# Mutating a minibinder against L-rhamnose 1-epimerase

The binder covered a surface of L-rhamnose 1-epimerase, from Pseudomonadota, where helices and loops surround strands bearing methionine and aromatic side chains. The starting design had 66 residues, forming three helices and a C-terminal tail. All structures and outcomes here were predicted by computation, and none was measured.

Target sequence: MQRMGMVIGIAADKIDEYRRLHAAVWPQVLARIAQSNVRNYTIFLREPENLLFGYWEYHGTDFDADMAAIAADPETQRWWSFCSPCQIPLPSRAPGEHWAMMAPVFHTD

Starting binder: SRSRSYLLMTRPEREADQARKIREAMRRLRRALRRLRREGPSPEIEAEITAALGLLYVYLNGYKPI

A model of the two together, with the target as the first chain:
Amino acid sequence: MQRMGMVIGIAADKIDEYRRLHAAVWPQVLARIAQSNVRNYTIFLREPENLLFGYWEYHGTDFDADMAAIAADPETQRWWSFCSPCQIPLPSRAPGEHWAMMAPVFHTD
Amino acid sequence: SRSRSYLLMTRPEREADQARKIREAMRRLRRALRRLRREGPSPEIEAEITAALGLLYVYLNGYKPI
């Protein structure tokens, strides 16, 4: 199992829309994420810096395949079409990243 | 373990890794397309195309938590 943290910017004028979207995430999107072995997914918002911090626990054995299955889902693609316009990817993100991955520095049970 | 190795890579190394993965996914897609033209549609060929397109999306756009 891997604990993964990630960060992305959010446009100030899109914060209300982003909150509204995530107050009722579509059931098929939630099911698709669970089918890809993702658990305990939480998104935190930090104002006034306007950053979203994501955290999840990945329990699968083939991360690329599990993420590809999420991306191949048409309902998830439609969901992302509403979320992506709210988001501002960080300039410092690695090639091929949308959310920038963060290195873990501490964990305790 | 690939996540830990990826995080330790330099930017040029990450770019090379991404390019290799994209080329691999493209090869899978081309093979599936050749099979489709030769054999006609099947659930197996559709699954291969779907998997390759998903990989290409992730490698080009990043994975997107909701």

Each step mutated the reference, meaning the best design so far, and was judged against it. All mutations were in the binder.

## Step 1: Ser3→Thr/Gly54→Ile

Ser3→Thr/Gly54→Ile was predicted to bind worse and was dropped. Ser3, in helix 1, had hydrogen-bonded to target Gln2, while Gly54, in helix 3, had grazed target Ala68, Ala71 and Ala72. Isoleucine may have crowded that close approach, but the mutant could not be placed reliably enough to tell.

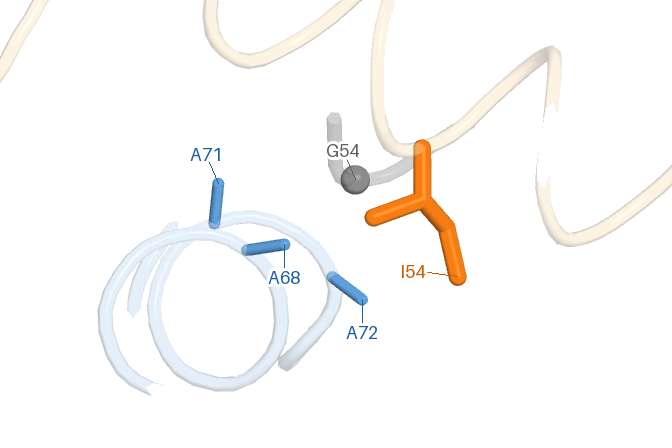
Gly54→Ile near target Ala68, Ala71 and Ala72, with the old residue gray, the new one orange and target residues blue. Only one of the repeated predictions is pictured each time, with dashes for its possible hydrogen bonds; a bond that most other predictions lack is treated as absent in the text.

## Step 2: Tyr59→Gln/Gly62→Asn

Computed binding went down with Tyr59→Gln/Gly62→Asn, so the start remained the reference. Tyr59, in helix 3, had packed against target Asp64 and hydrogen-bonded to it. Gly62, in the tail, had shared a backbone hydrogen bond with target Gly96. Either interaction might have suffered, though the new arrangement was uncertain.

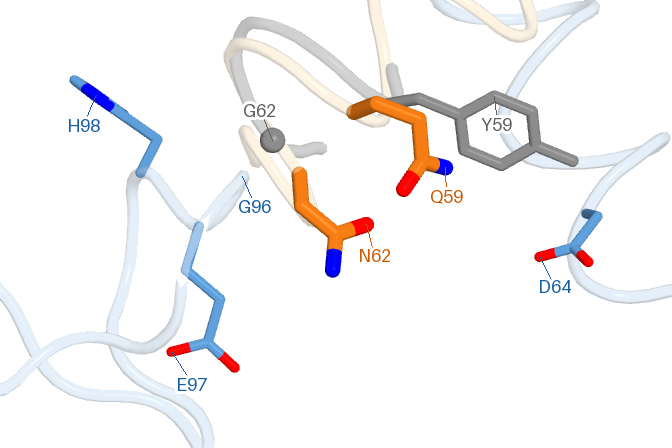
Tyr59→Gln/Gly62→Asn beside target Asp64, Gly96, Glu97 and His98.

## Step 3: Gln18→Arg/Ile66→Phe

Gln18→Arg/Ile66→Phe was expected to be a stronger binder and became the reference. In helix 2, arginine rested against target Pro95 and Gly96, which glutamine had only brushed. At the tail's tip, phenylalanine occupied isoleucine's pocket among target Val29, Ile33, Tyr41 and Trp79, perhaps filling it more fully. Binder Tyr6 also gained a hydrogen bond to target Glu97 and packing against Met101. Either mutation could have supplied the benefit.

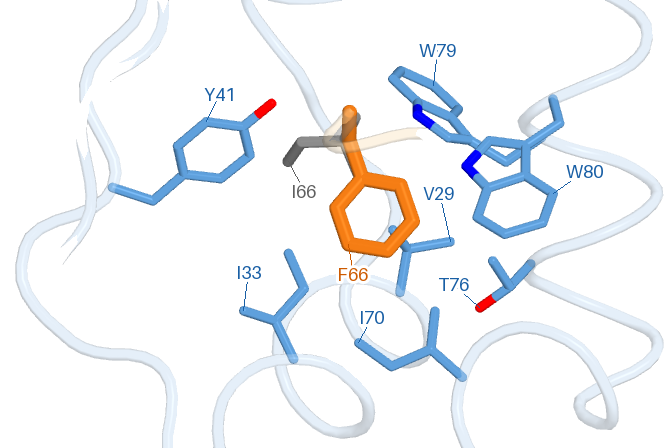
Ile66→Phe among target Val29, Ile33, Tyr41, Trp79 and Trp80.

## Step 4: Lys64→Ile/Pro65→His

With Lys64→Ile/Pro65→His, the modelled interaction got much stronger, and both mutations were kept. These tail positions essentially traded partners. Lys64 had lain against target Trp80 and His98, and Pro65 against target Met6, Tyr41, Trp56 and Trp99. Now Ile64 met Met6, Trp56 and Trp99, while His65 took over Trp80 and His98. Removing proline may have let the tail rearrange, burying an aliphatic side chain and setting a ring against two target rings.

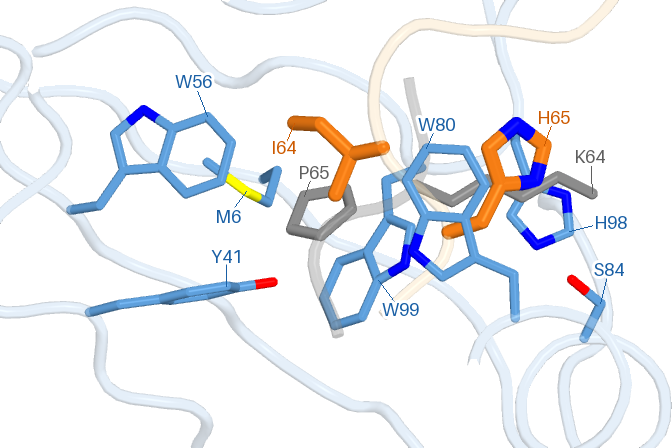
Lys64→Ile/Pro65→His near target Met6, Trp56, Trp80, His98 and Trp99, with the old binder overlaid on the new pose.

## Step 5: Leu55→Thr/Ile64→Leu

Leu55→Thr/Ile64→Leu sent computed binding sharply down and was discarded. Leu55, in helix 3, had covered target Asp64 and Ala68, whereas the shorter, polar threonine scarcely reached Ala68. Leu64 kept isoleucine's partners, but binder Leu7 lost target Met101, Met102 and Ala103. Reduced packing outside the tail was a plausible cause.

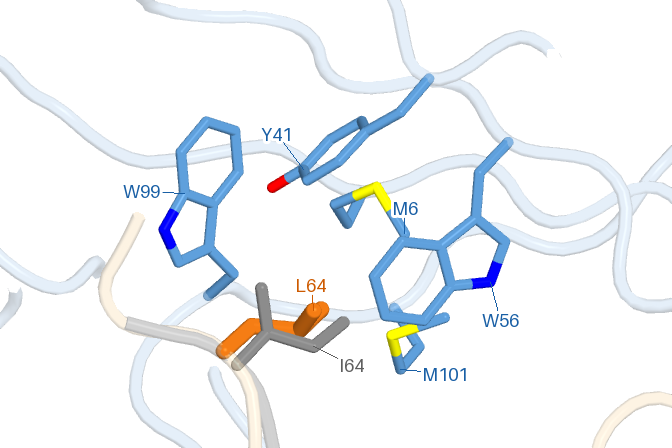
Ile64→Leu among target Met6, Tyr41, Trp56, Trp99 and Met101.

## Step 6: Tyr6→Arg/His65→Tyr

Tyr6→Arg/His65→Tyr was predicted to bind far worse and was not kept. In helix 1, arginine gave up tyrosine's hold on target Glu97 and Met101. Tyr65 left target Trp80 and His98 for Met6, Trp56, Trp99 and Met101, while binder Ile64 lost Met6 and gained Trp80. The larger ring may have competed for isoleucine's site.

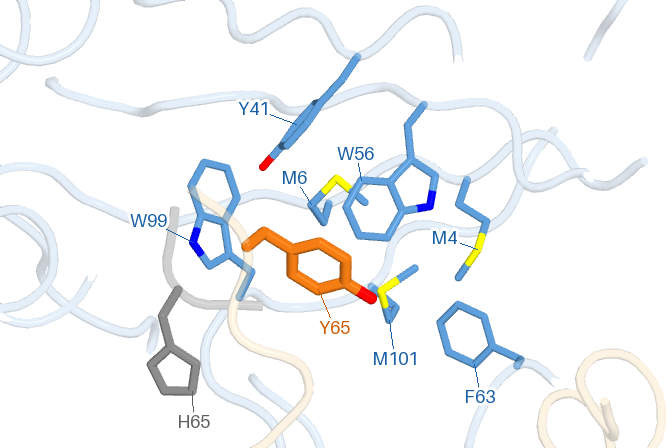
His65→Tyr near target Met6, Trp56, Trp99 and Met101.

## Step 7: Tyr6→Phe/Gly54→Ala

The modelled interaction got weaker with Tyr6→Phe/Gly54→Ala, leaving the reference unchanged. Alanine added packing against target Ala68 and Ala72. However, Phe6 made no lasting contact, and binder Leu7 lost target Met101 and Met102. This suggested that the tyrosine hydroxyl had helped position helix 1 through its bond to target Glu97.

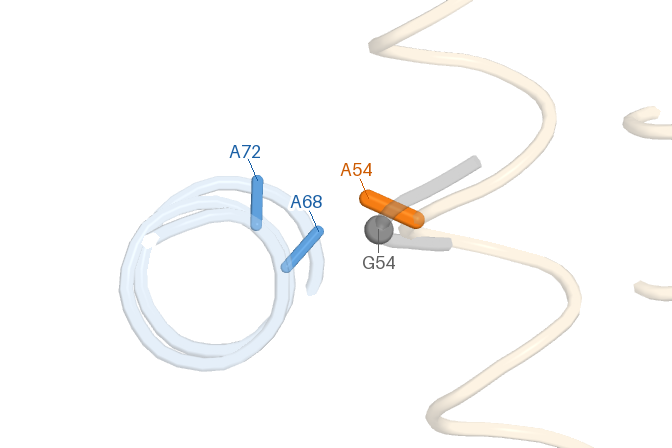
Gly54→Ala beside target Ala68 and Ala72.

## Step 8: Tyr63→Leu/Phe66→Glu

Tyr63→Leu/Phe66→Glu was expected to be a much weaker binder and was set aside. In the tail, Leu63 retained target Phe63 and Met67 but lost tyrosine's hydrogen bond to Asp64. Glu66 hydrogen-bonded to target Trp79 and Trp80, yet lost packing against Val29, Ile33, Ile70 and Thr76. Those bonds probably could not repay the cost of burying a charge in a hydrophobic pocket.

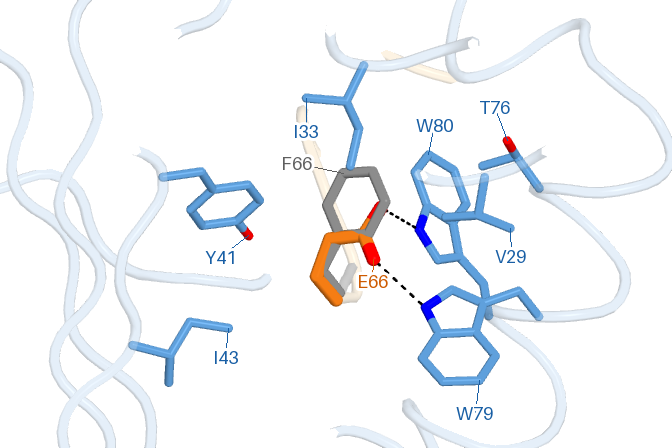
Phe66→Glu among target Val29, Ile33, Tyr41, Trp79 and Trp80.

## Step 9: Arg18→Tyr/Phe66→Leu

Computed binding fell steeply with Arg18→Tyr/Phe66→Leu, and the reference stood. The mutations removed the arginine beside target Pro95 and Gly96 and the ring in the terminal pocket. No dependable complex emerged, so contacts could not explain the loss.

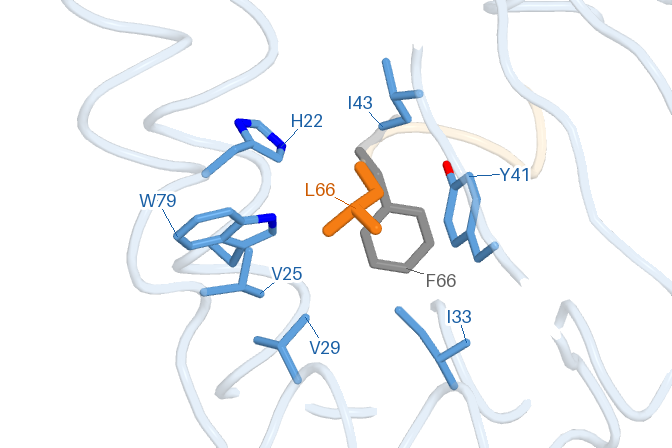
Phe66→Leu near target Val25, Val29, Ile33, Tyr41 and Trp79.

## Step 10: His65→Thr/Phe66→Leu

His65→Thr/Phe66→Leu was predicted to bind much worse and was dropped. Thr65 exchanged histidine's packing against target Trp80 and His98 for Tyr41 and Trp56, adding hydrogen bonds, while binder Ile64 lost target Met6. Leu66 reached target Val25 but missed Val29, Ile70, Thr76 and Trp80. The smaller side chains apparently fitted the site less well.

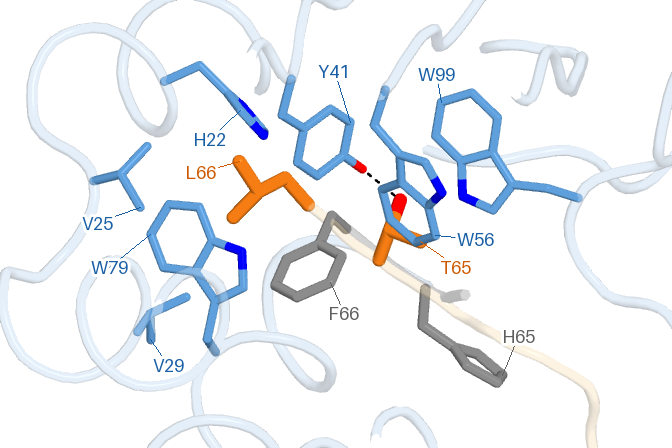
His65→Thr/Phe66→Leu near target Val25, Tyr41, Trp56, Trp79 and Trp99.

## Step 11: Leu55→Met/Tyr57→Leu

After Leu55→Met/Tyr57→Leu, the modelled interaction got far weaker, and neither mutation was retained. Methionine lost leucine's packing against target Asp64 and only skimmed Ala68. Tyr57 had spanned target Ala71, Gln77 and Trp80, whereas Leu57 reached Ala71 alone. Helix 3 seemed to need particular shapes as well as hydrophobicity.

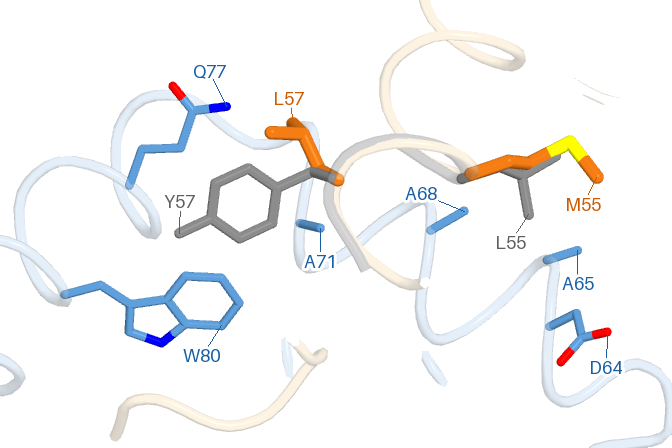
Leu55→Met/Tyr57→Leu beside target Asp64, Ala68, Ala71, Gln77 and Trp80.

## Step 12: Leu55→Val/Leu60→Gln

Leu55→Val/Leu60→Gln was expected to be a far weaker binder and was discarded. Leu55 had rested on target Asp64 and Ala68, while Leu60, also in helix 3, had no consistent target partner. Valine's low helix propensity or glutamine's polarity might have unsettled the fold, but the mutant's placement was too uncertain to interpret.

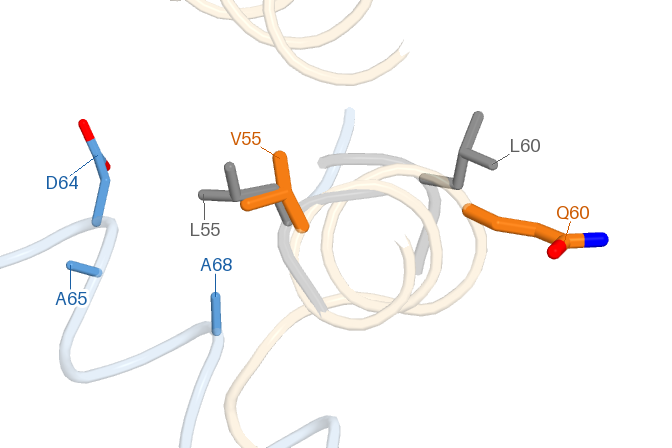
Leu55→Val/Leu60→Gln with target Asp64, Ala65 and Ala68.

## Step 13: Ile64→Lys/Phe66→Ile

Ile64→Lys/Phe66→Ile restored two starting residues, and computed binding went down, so the reference stayed. Lys64 packed against target Trp80 and His98 instead of Met6, Trp56 and Trp99, possibly because its charge resisted burial. Ile66 gained target Val25 but lacked phenylalanine's reach to Val29, Ile70, Thr76 and Trp80.

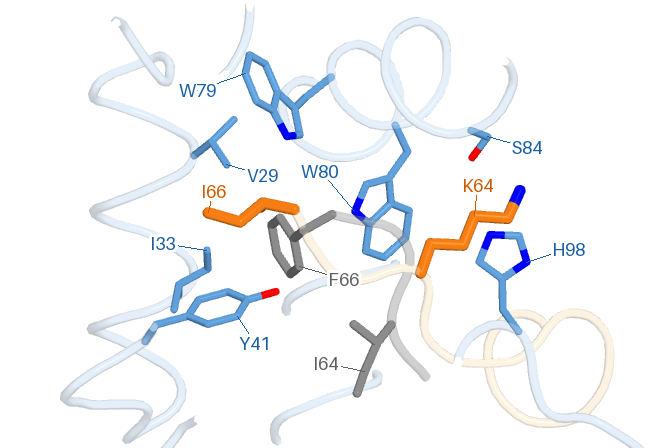
Ile64→Lys/Phe66→Ile near target Ile33, Tyr41, Trp79, Trp80 and His98.

## Step 14: Tyr57→Gly/Phe66→Tyr

Tyr57→Gly/Phe66→Tyr was predicted to bind far worse and was not carried forward. Glycine lost tyrosine's contacts with target Ala71, Gln77 and Trp80 and may have loosened helix 3. Tyr66 kept phenylalanine's packing partners, though not its backbone hydrogen bond to target Trp99. Any cost of the added hydroxyl could not be separated from glycine's.

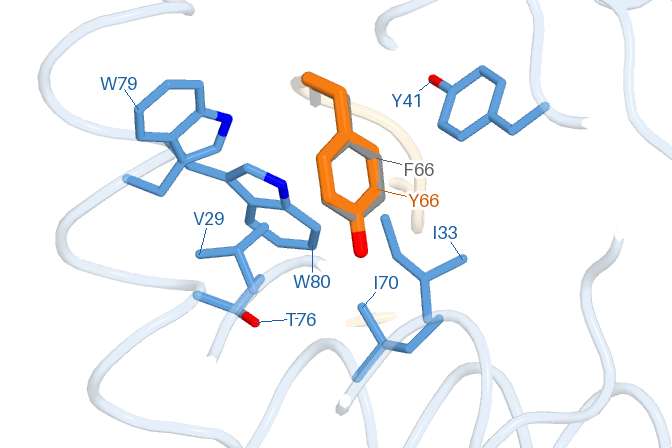
Phe66→Tyr among target Val29, Ile33, Tyr41, Ile70 and Trp79.

## Step 15: Arg2→Phe/Arg14→Gln

Computed binding went up with Arg2→Phe/Arg14→Gln, which became the reference. Arg2, in helix 1, had lacked a stable partner, whereas phenylalanine settled against target Met4 and Phe63. Position 14, in helix 2, stayed at the fringe near target Ala94, against which binder Arg11 now packed. The new hydrophobic contact was a likely contributor, although it was never tested alone.

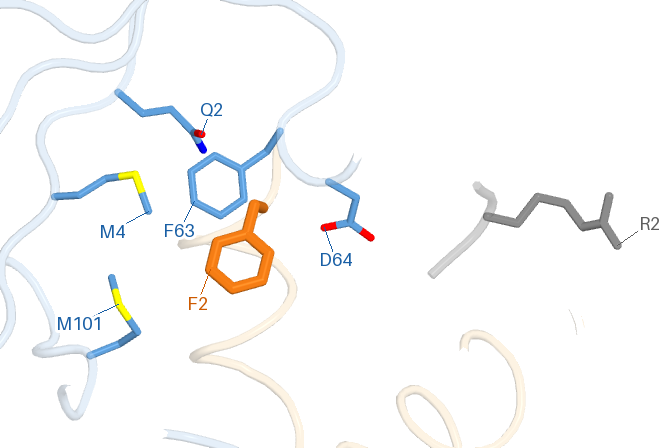
Arg2→Phe near target Gln2, Met4, Phe63 and Met101, with the old binder overlaid on the new pose.

## Step 16: Ser3→Thr/Tyr63→Pro

Ser3→Thr/Tyr63→Pro was predicted to bind about equally well and was not adopted. Thr3 lost serine's packing against target Met4 and merely brushed Gln2. Pro63 kept target Met67 but gave up Phe63 and Asp64. These losses did not explain the unchanged result, though proline's rigidity may have compensated.

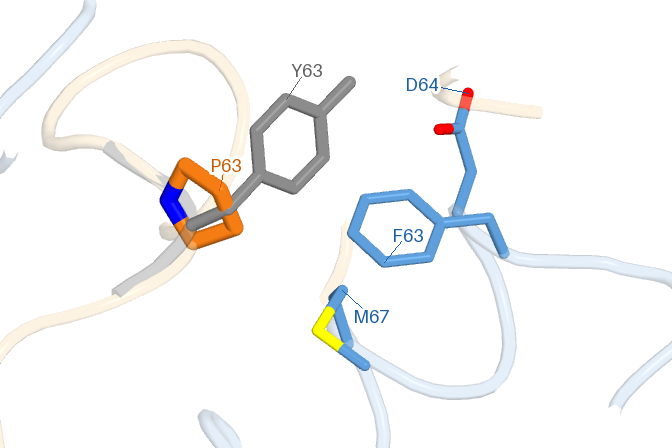
Tyr63→Pro beside target Phe63, Asp64 and Met67.

## The final design

The best design came from step 15 and carried Arg2→Phe/Arg14→Gln/Gln18→Arg/Lys64→Ile/Pro65→His/Ile66→Phe. It was predicted to bind far better than the start, with a confidently modelled interface.

Final binder: SFSRSYLLMTRPEQEADRARKIREAMRRLRRALRRLRREGPSPEIEAEITAALGLLYVYLNGYIHF

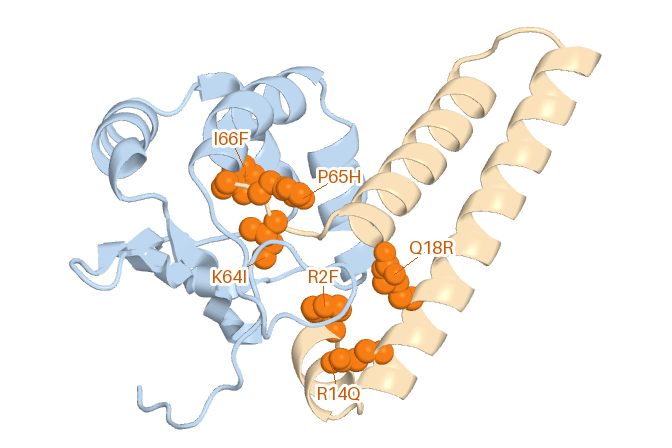
The final complex, with the target pale blue, the binder pale orange and side chains differing from the start as orange spheres.

## What this target wants

Because mutations came in pairs, individual preferences remained inferences. The predictions favored a tail with Ile64 against target Met6, Trp56 and Trp99, His65 against target Trp80 and His98, and Phe66 filling the hydrophobic pocket around target Ile33 and Trp79. Along helix 3, they favored leucine's shape at position 55 and tyrosine's reach at 57. In helix 1, they favored a hydrophobic ring at position 2 and a tyrosine at 6 to hydrogen-bond with target Glu97. Binder Arg18 added loop contact, while position 63 appeared more tolerant.

The predictions argued against charge at binder positions 64 and 66, smaller side chains at 57 and 66, and replacing Tyr6, Leu55 or His65. Extra hydrogen bonds in the tail did not rescue designs that had lost packing there.